Biochemist: A tryptophan near the target's C-terminus sits in a loop rich in hydrophobic side chains. The target is a bacterial cupin domain-containing protein, and its partner is an 82-residue minibinder.

Target: MPLLHATDHQSFDIPGTRFTGLAAPSRGASETATWRLNVQPGTAGTPHRVTREEIFVALSGTAQATLNGEVLDIPAGDTLIVPASSTFALANPYDAPFEAIAIFPVGGEFVVGDAAPFTLPWAR

Starting design: MTERERERERAEREQAERDRVVLREHAAETREFVEARRRDPAATAPKLADPKLLLQLSILGGEVIGDPALTRELKELYRELQ

Predicted starting complex, target first:
């Protein structure tokens, strides 16, 4: 069934950030994965690399991105394109939660430092 | 069960196997760092820029693939980094 119900979404937490899987290969998407993220106020950015292009559509609040060494704010309504092979960190140094939709190709991977690349749990 | 469902189940099993290999590598590299830090609190891990993040994500991965032994190992390593 191509319609995925909000009541069936699964959430995953790390300190300061909740990821909610939307579309993913295990849920029937063959080309594109999507998830919602909620970044709590005061959450520090965690640098990582992406192997494929990642897009963030900001829905509420403001986040501070560091993209390839450049710092920029992503307020609600803005869209950020993170090119493949970029180094990226997303922080919320502000006082309201940041919410966004992330879009990422199926098969895209995250890399932390020089550890082996891996597929994010919420995008499987 | 349809052909499309069968293909998806096979792909999911293959992905889980690939994930298991990678998560074991994350565990091994982190264990090496934890043991080095016990001997020298100033020890660093060039491959592990953020070992806490790596383990947090790896624990979630272990839960998704349904590997409780690997997940438990990753959680023990995470606790040791605290």
């Amino acid at each position: 069934m191509p319609l995925l119900h909000a009541t069936d979404h699964q959430s995953f937490d790390i300190p300061g950030t909740r990821f909610t899987g939307l579309a993913a290969p295990s849920r029937g998407a063959s080309e594109t994965a999507t998830w919602r993220l909620n970044v709590q106020p005061g959450t520090a950015g965690t640098p990582h690399r992406v192997t494929r292009e990642e897009i963030f559509v900001a829905l509420s609040g403001t986040a501070q991105a560091t993209l390839n060494g450049e710092v920029l704010d992503i307020p609600a309504g803005d869209t950020l394109i993170v090119p493949a092979s970029s180094t990226f960190a997303l922080a919320n140094p502000y006082d309201a939660p940041f919410e966004a939709i992330a879009i990422f190709p199926v098969g895209g991977e995250f890399v932390v430092g020089d550890a082996a690349p891996f597929t994010l749990p919420w995008a499987r | 069960m349809t052909e499309r469902e069968r293909e998806r189940e096979r792909a999911e099993r293959e992905q889980a196997e690939r994930d298991r290999v990678v998560l074991r590598e994350h565990a091994a590299e982190t264990r090496e760092f934890v043991e080095a830090r016990r001997r020298d609190p100033a020890a660093t891990a060039p491959k592990l820029a953020d070992p806490k993040l790596l383990l947090q994500l790896s624990i979630l991965g272990g839960e998704v693939i349904g590997d409780p032994a690997l997940t438990r190992e990753l959680k023990e390593l995470y606790r040791e980094l605290q």

How do they meet?

Structural biologist: Binder helices 1 and 3 lie against the target's loop from Val112 to Arg124, and helix 3 also reaches its Phe12, Pro15 and Thr46. Every structure and every effect on binding here is computed, not measured. Mutations are always in the binder, and the residues they touch are the target's.

Biochemist: The first trial changes glutamine 56 to glutamate, in helix 3. What happens?

Structural biologist: Gln56 rests against Pro15. The mutant is more likely to bind, by the model, and becomes the working design. Glu56 keeps that contact and the binder's Asp50 picks up Thr46, but no salt bridge appears to explain the benefit.

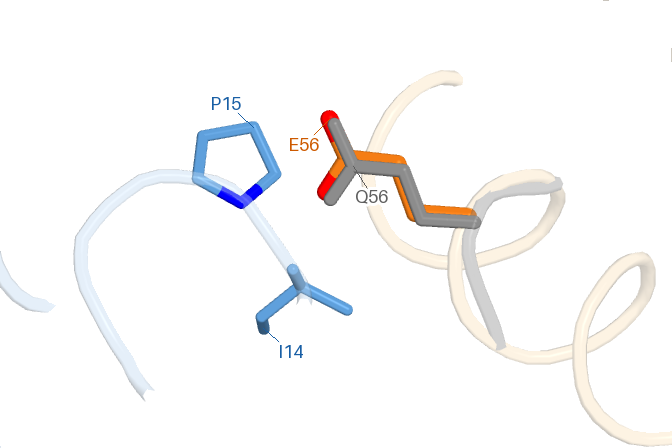
Glutamine 56 to glutamate near Ile14 and Pro15, with the old side chain gray, the new one orange and target residues blue. Each close-up shows one of several predicted models, with close polar atoms joined by dashes; the text counts only contacts that most of the models share.

Biochemist: And leucine 23 to phenylalanine with glutamate 25 to glutamine, in helix 1?

Structural biologist: Leu23 has no stable partner, while Glu25 lies against Ala116. The model rates binding more likely, so both are kept. Phe23 reaches Phe118, and Gln25 only grazes Ala116. Aromatic packing plausibly helps, though neither mutation is tested alone.

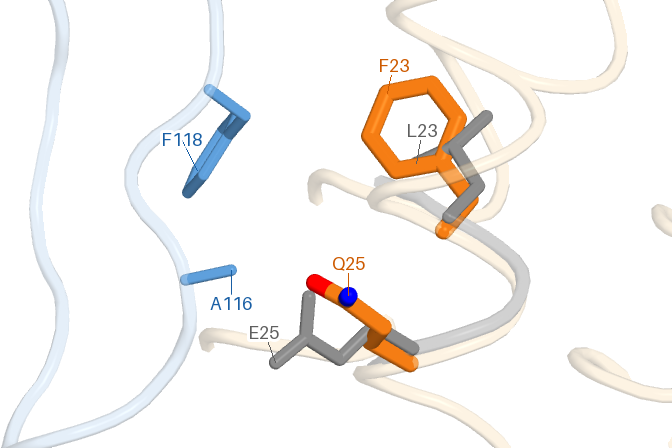
Leucine 23 to phenylalanine and glutamate 25 to glutamine, with Ala116 and Phe118.

Biochemist: What about lysine 47 to tyrosine with leucine 57 to phenylalanine?

Structural biologist: Lys47, in a loop, touches Asp114 and shares a backbone hydrogen bond with it. Leu57, in helix 3, nestles among Phe110, Phe118 and Trp122. Predicted binding becomes far less likely, and the pair is dropped. No reliable pose emerges. A rigid ring may crowd those aromatics, but the tyrosine could also be responsible.

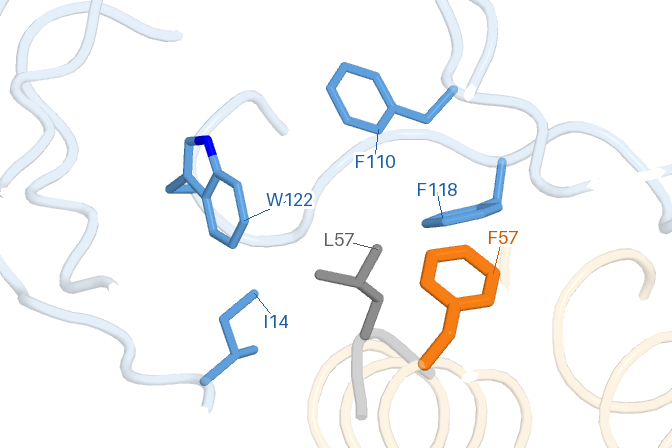
Leucine 57 to phenylalanine, overlaid on the earlier pose, with Ile14, Phe110, Phe118 and Trp122.

Biochemist: Suppose we change glutamate 56 to alanine.

Structural biologist: Glu56 now lies along Ile14 and Pro15. With alanine the design is far less likely to bind, by the model, so glutamate stays. The binder cannot be placed with confidence, suggesting that this position needs a side chain long enough to cover that patch.

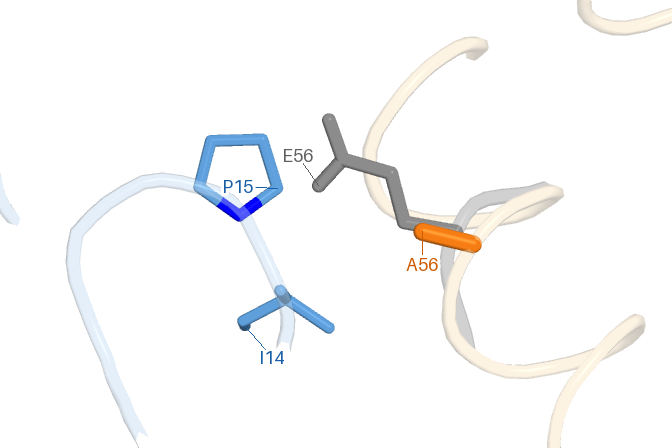
Glutamate 56 to alanine, beside Ile14 and Pro15.

Biochemist: How does aspartate 19 to glutamate fare with leucine 60 to tyrosine?

Structural biologist: Asp19, in helix 1, forms a salt bridge with Arg124, and Leu60, in helix 3, contacts Phe12 and Pro121. The modelled chance of binding falls sharply, and neither is adopted. Glu19 keeps the bridge and Tyr60 adds a hydrogen bond to the Asp13 backbone, but the binder's Leu53 loses Val112. Tyrosine's bulk may shift the helix.

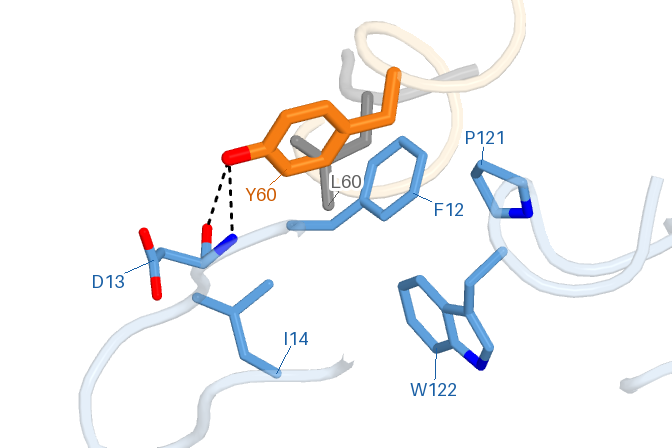
Leucine 60 to tyrosine, with Phe12, Asp13, Ile14, Pro121 and Trp122.

Biochemist: And aspartate 19 to glutamate with aspartate 50 to glutamate?

Structural biologist: Asp19 has its salt bridge, while Asp50, in helix 3, only brushes Thr46 and Val112. This version is more likely to bind, by the model, and becomes the working design. Glu19 both bridges and packs against Arg124, Glu50 reaches Val112, and the binder's Glu29 gains Ala115. The extra reach seems to outweigh losing Val22's contact with Phe118 and Lys47's bond to Asp114. It also points to tyrosine as the previous trial's problem.

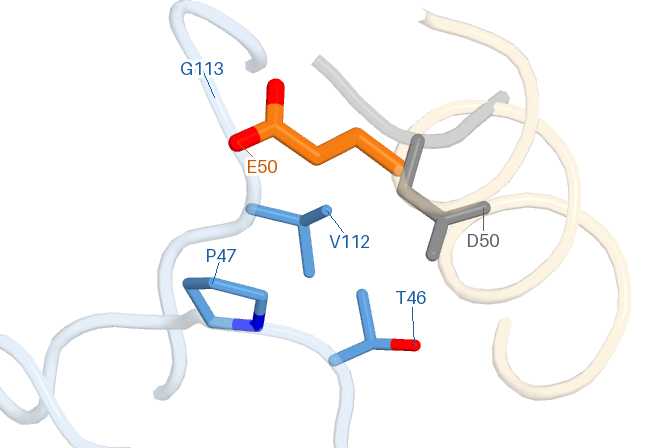
Aspartate 50 to glutamate, near Thr46, Pro47, Val112 and Gly113.

Biochemist: What follows from glutamate 50 to aspartate with valine 64 to methionine?

Structural biologist: Glu50 leans on Val112, and Val64, further along helix 3, on Phe12 and Arg124. Binding is far less likely in the model, so the working design stands. Met64 adds Pro121, but Asp50 hardly reaches the target and Glu29 loses Ala115. The shorter acid, the longer methionine or both could be costly.

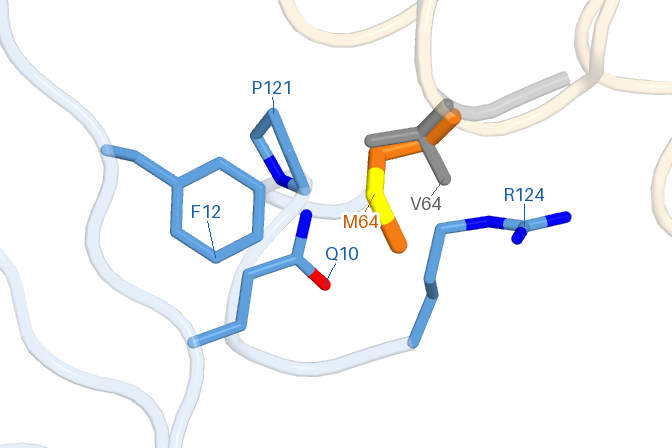
Valine 64 to methionine, with Gln10, Phe12, Pro121 and Arg124.

Biochemist: Take valine 22 to leucine with glutamate 50 to asparagine.

Structural biologist: Val22, in helix 1, touches Ala116, and Glu50 touches Val112. The model makes this pair much less likely to bind, and it is discarded. Leu22 adds Phe118, but the binder's Phe23 loses that ring, His26 loses its hydrogen bond to the Ala116 backbone, and Glu29 loses Ala115. Asn50 only skims the surface. Leucine may displace its neighbors, though shortening position 50 could matter too.

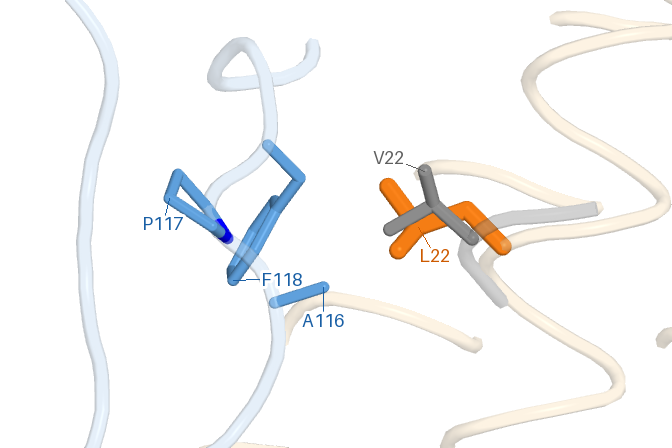
Valine 22 to leucine, against Ala116, Pro117 and Phe118.

Biochemist: And valine 22 to phenylalanine alone?

Structural biologist: Again the starting contact is Ala116. The predicted likelihood of binding drops steeply, so valine remains. Phe22 leaves Ala116 and scarcely meets Pro117 and Phe118, although the binder's Leu54 gains Phe118. There seems to be little room for a ring here.

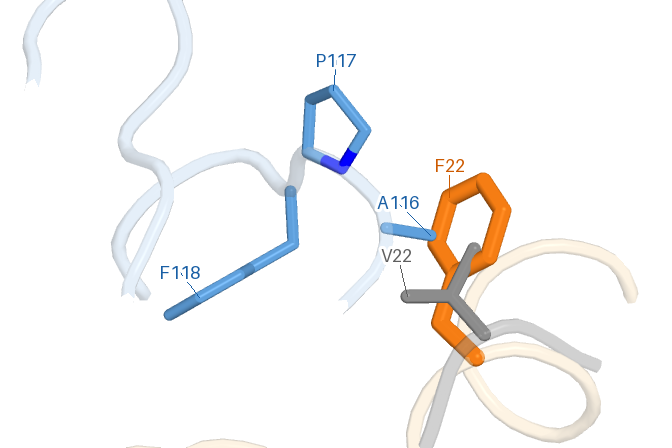
Valine 22 to phenylalanine, near Ala116, Pro117 and Phe118.

Biochemist: What of leucine 54 to phenylalanine with leucine 57 to serine?

Structural biologist: In helix 3, Leu54 covers Val112 and Ala115, while Leu57 contacts Phe110, Phe118, Leu120 and Trp122. The result is far less likely to bind, by the model, and is set aside. The binder docks differently, with Phe54 lacking a stable partner and Ser57 grazing Asp13 and Ile14. Small, polar serine probably cannot anchor the helix in that hydrophobic cluster.

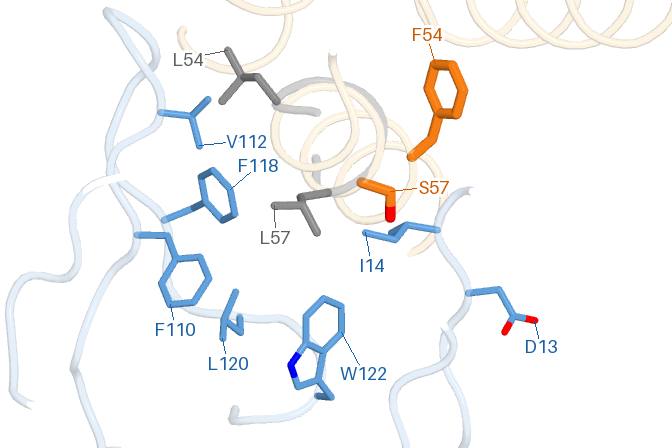
Leucine 54 to phenylalanine and leucine 57 to serine, with Asp13, Ile14, Phe110, Val112, Phe118, Leu120 and Trp122.

Biochemist: And leucine 54 to phenylalanine with tyrosine 78 to histidine?

Structural biologist: Leu54 has the same partners, and Tyr78, in helix 4, only brushes Pro15. Binding is less likely by the model, so neither carries forward. Phe54 keeps Val112 and Ala115 and adds Phe118, while His78 makes no lasting contact. The binder's His26 trades Phe118 for Ala115, and Glu29 loses Ala115. The ring may intrude on helix 1's contacts, though the histidine's effect cannot be separated.

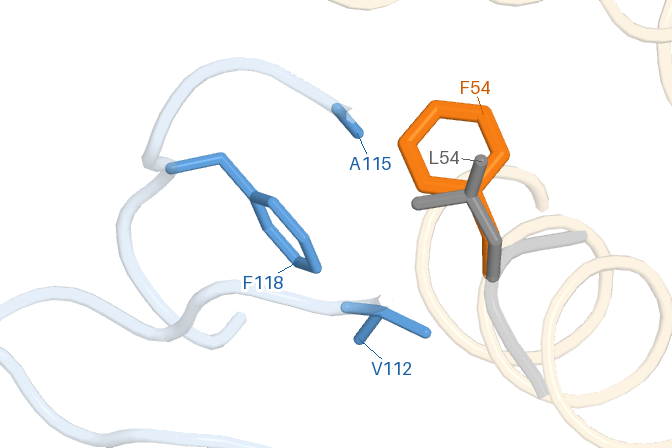
Leucine 54 to phenylalanine, with Val112, Ala115 and Phe118.

Biochemist: What does isoleucine 65 to valine do?

Structural biologist: Ile65, in helix 3, hardly touches Arg124. The model finds binding about equally likely, and isoleucine stays. Valine's contact is just as faint, so the missing carbon probably matters little.

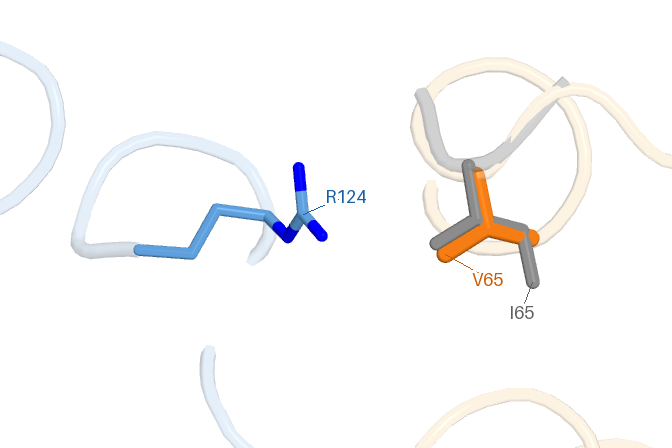
Isoleucine 65 to valine, near Arg124.

Biochemist: How about glutamate 19 to proline with leucine 60 to serine?

Structural biologist: Glu19 pairs with Arg124, and Leu60 sits against Phe12 and Pro121. Together the mutations make predicted binding far less likely, and both are rejected. Pro19 touches Arg124 without a salt bridge, and Ser60 makes only glancing contacts. The binder's Val22 loses Ala116, and Val64 trades Arg124 for Pro121. Lost charge, lost hydrophobic packing and proline's strain on a helix could all contribute.

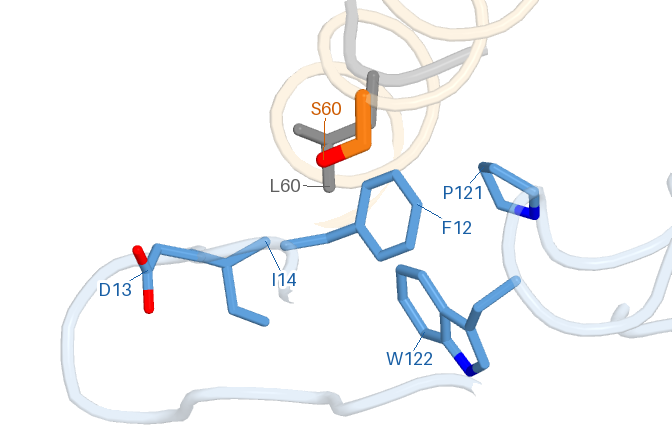
Leucine 60 to serine, with Phe12, Asp13, Ile14, Pro121 and Trp122.

Biochemist: And leucine 57 to isoleucine?

Structural biologist: Leu57 occupies the cluster of Phe110, Phe118, Leu120 and Trp122. The design is about as likely to bind, by the model, and leucine is retained. Ile57 keeps those partners and adds Pro121, while the binder's Leu53 gains Phe110. An aliphatic side chain of this size apparently suffices, whatever its branching.

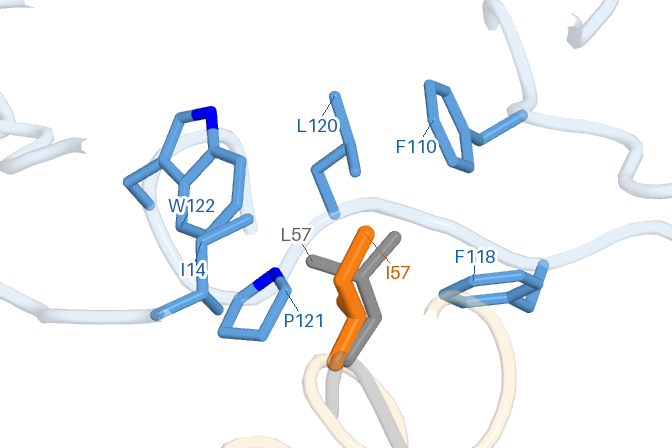
Leucine 57 to isoleucine, among Ile14, Phe110, Phe118, Leu120, Pro121 and Trp122.

Biochemist: Consider valine 22 to alanine with glutamate 29 to alanine.

Structural biologist: These helix 1 residues touch Ala116 and Ala115, respectively. The modelled chance of binding hardly moves, and the working design is unchanged. Both contacts fade and the binder's Leu53 loses Val112, but its Gln15 gains a hydrogen bond to Thr119 and Gln25 settles on Ala116. Those gains may compensate, and position 22 seems to tolerate shrinking better than growing.

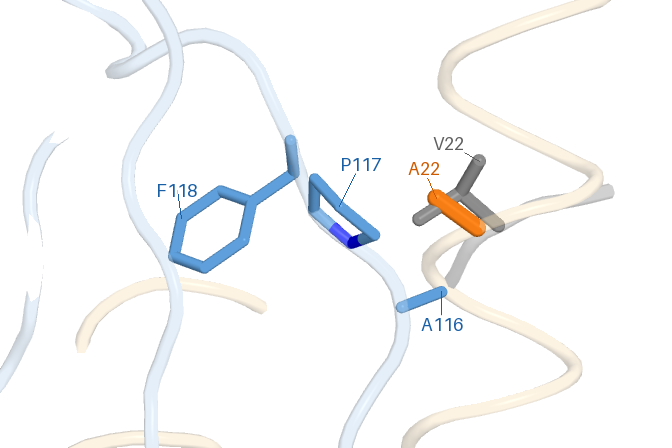
Valine 22 to alanine, near Ala116, Pro117 and Phe118.

Biochemist: What about leucine 54 to proline with leucine 60 to alanine?

Structural biologist: Leu54 rests on Val112 and Ala115, and Leu60 on Phe12 and Pro121. By the model, this variant is far less likely to bind, so both leucines stay. It has no dependable pose. Proline may distort helix 3, while alanine probably leaves a hydrophobic gap.

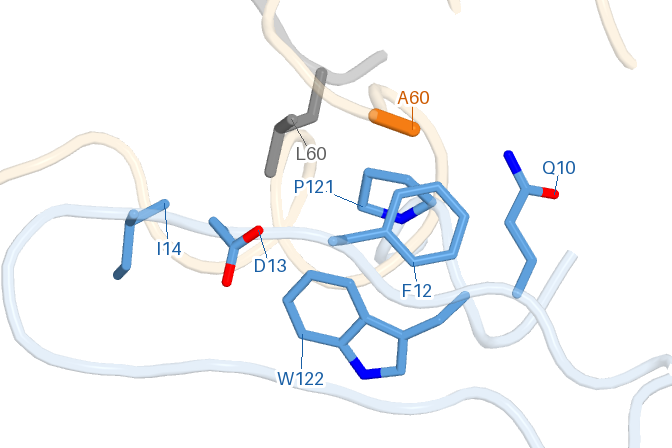
Leucine 60 to alanine, overlaid on the earlier pose, with Gln10, Phe12, Asp13, Ile14, Pro121 and Trp122.

Biochemist: And alanine 16 to glycine?

Structural biologist: Ala16, in helix 1, just grazes Arg124. Binding is essentially as likely as before in the model, and alanine stays. Gly16 is similarly peripheral, so little seems to depend on that methyl group.

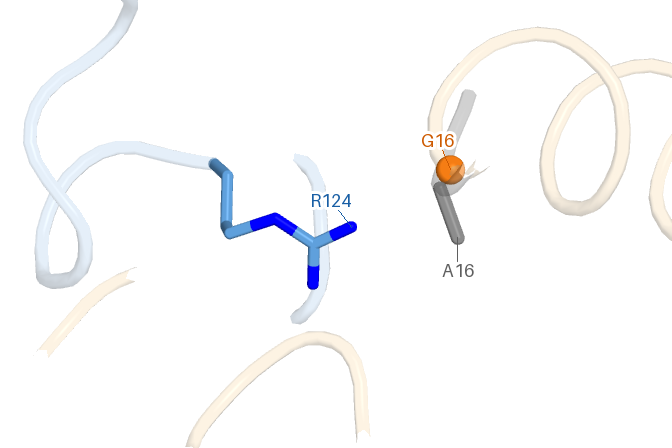
Alanine 16 to glycine, near Arg124.

Biochemist: Which design comes out best overall?

Structural biologist: The working design from the sixth trial, carrying Glu19, Phe23, Gln25, Glu50 and Glu56. By the model, it is far more likely to bind than the start, and its interface is confidently predicted.

Final design: MTERERERERAEREQAERERVVFRQHAAETREFVEARRRDPAATAPKLAEPKLLLELSILGGEVIGDPALTRELKELYRELQ

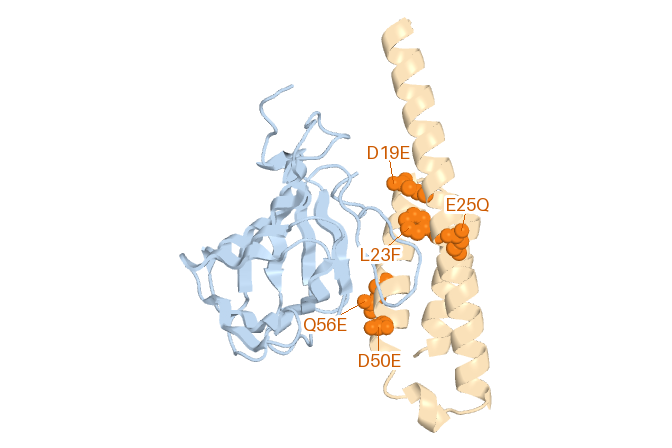
The final complex, with the target pale blue, the binder pale orange and side chains that differ from the start as orange spheres.

Biochemist: So what does this target want from a binder?

Structural biologist: The predictions favor an aliphatic face on helix 3: leucine or isoleucine at 57 among the target's aromatics, Leu53 and Leu54 on Val112, and Leu60 and Val64 on Phe12. Glutamates suit position 56 beside Ile14 and Pro15, 50 beside Val112, and 19 opposite Arg124. On helix 1, they favor Phe23 and His26 against Phe118, with His26 also bonding to the Ala116 backbone, and a small residue at 22. Positions 16 and 65 tolerate modest trimming.

They disfavor a ring at 22 and alanine at 56. From paired mutations, and so less certainly, they also argue against shortening position 50, enlarging 64, placing rings or very small side chains at 57 or 60, a ring at 54, and prolines in the contacting helices.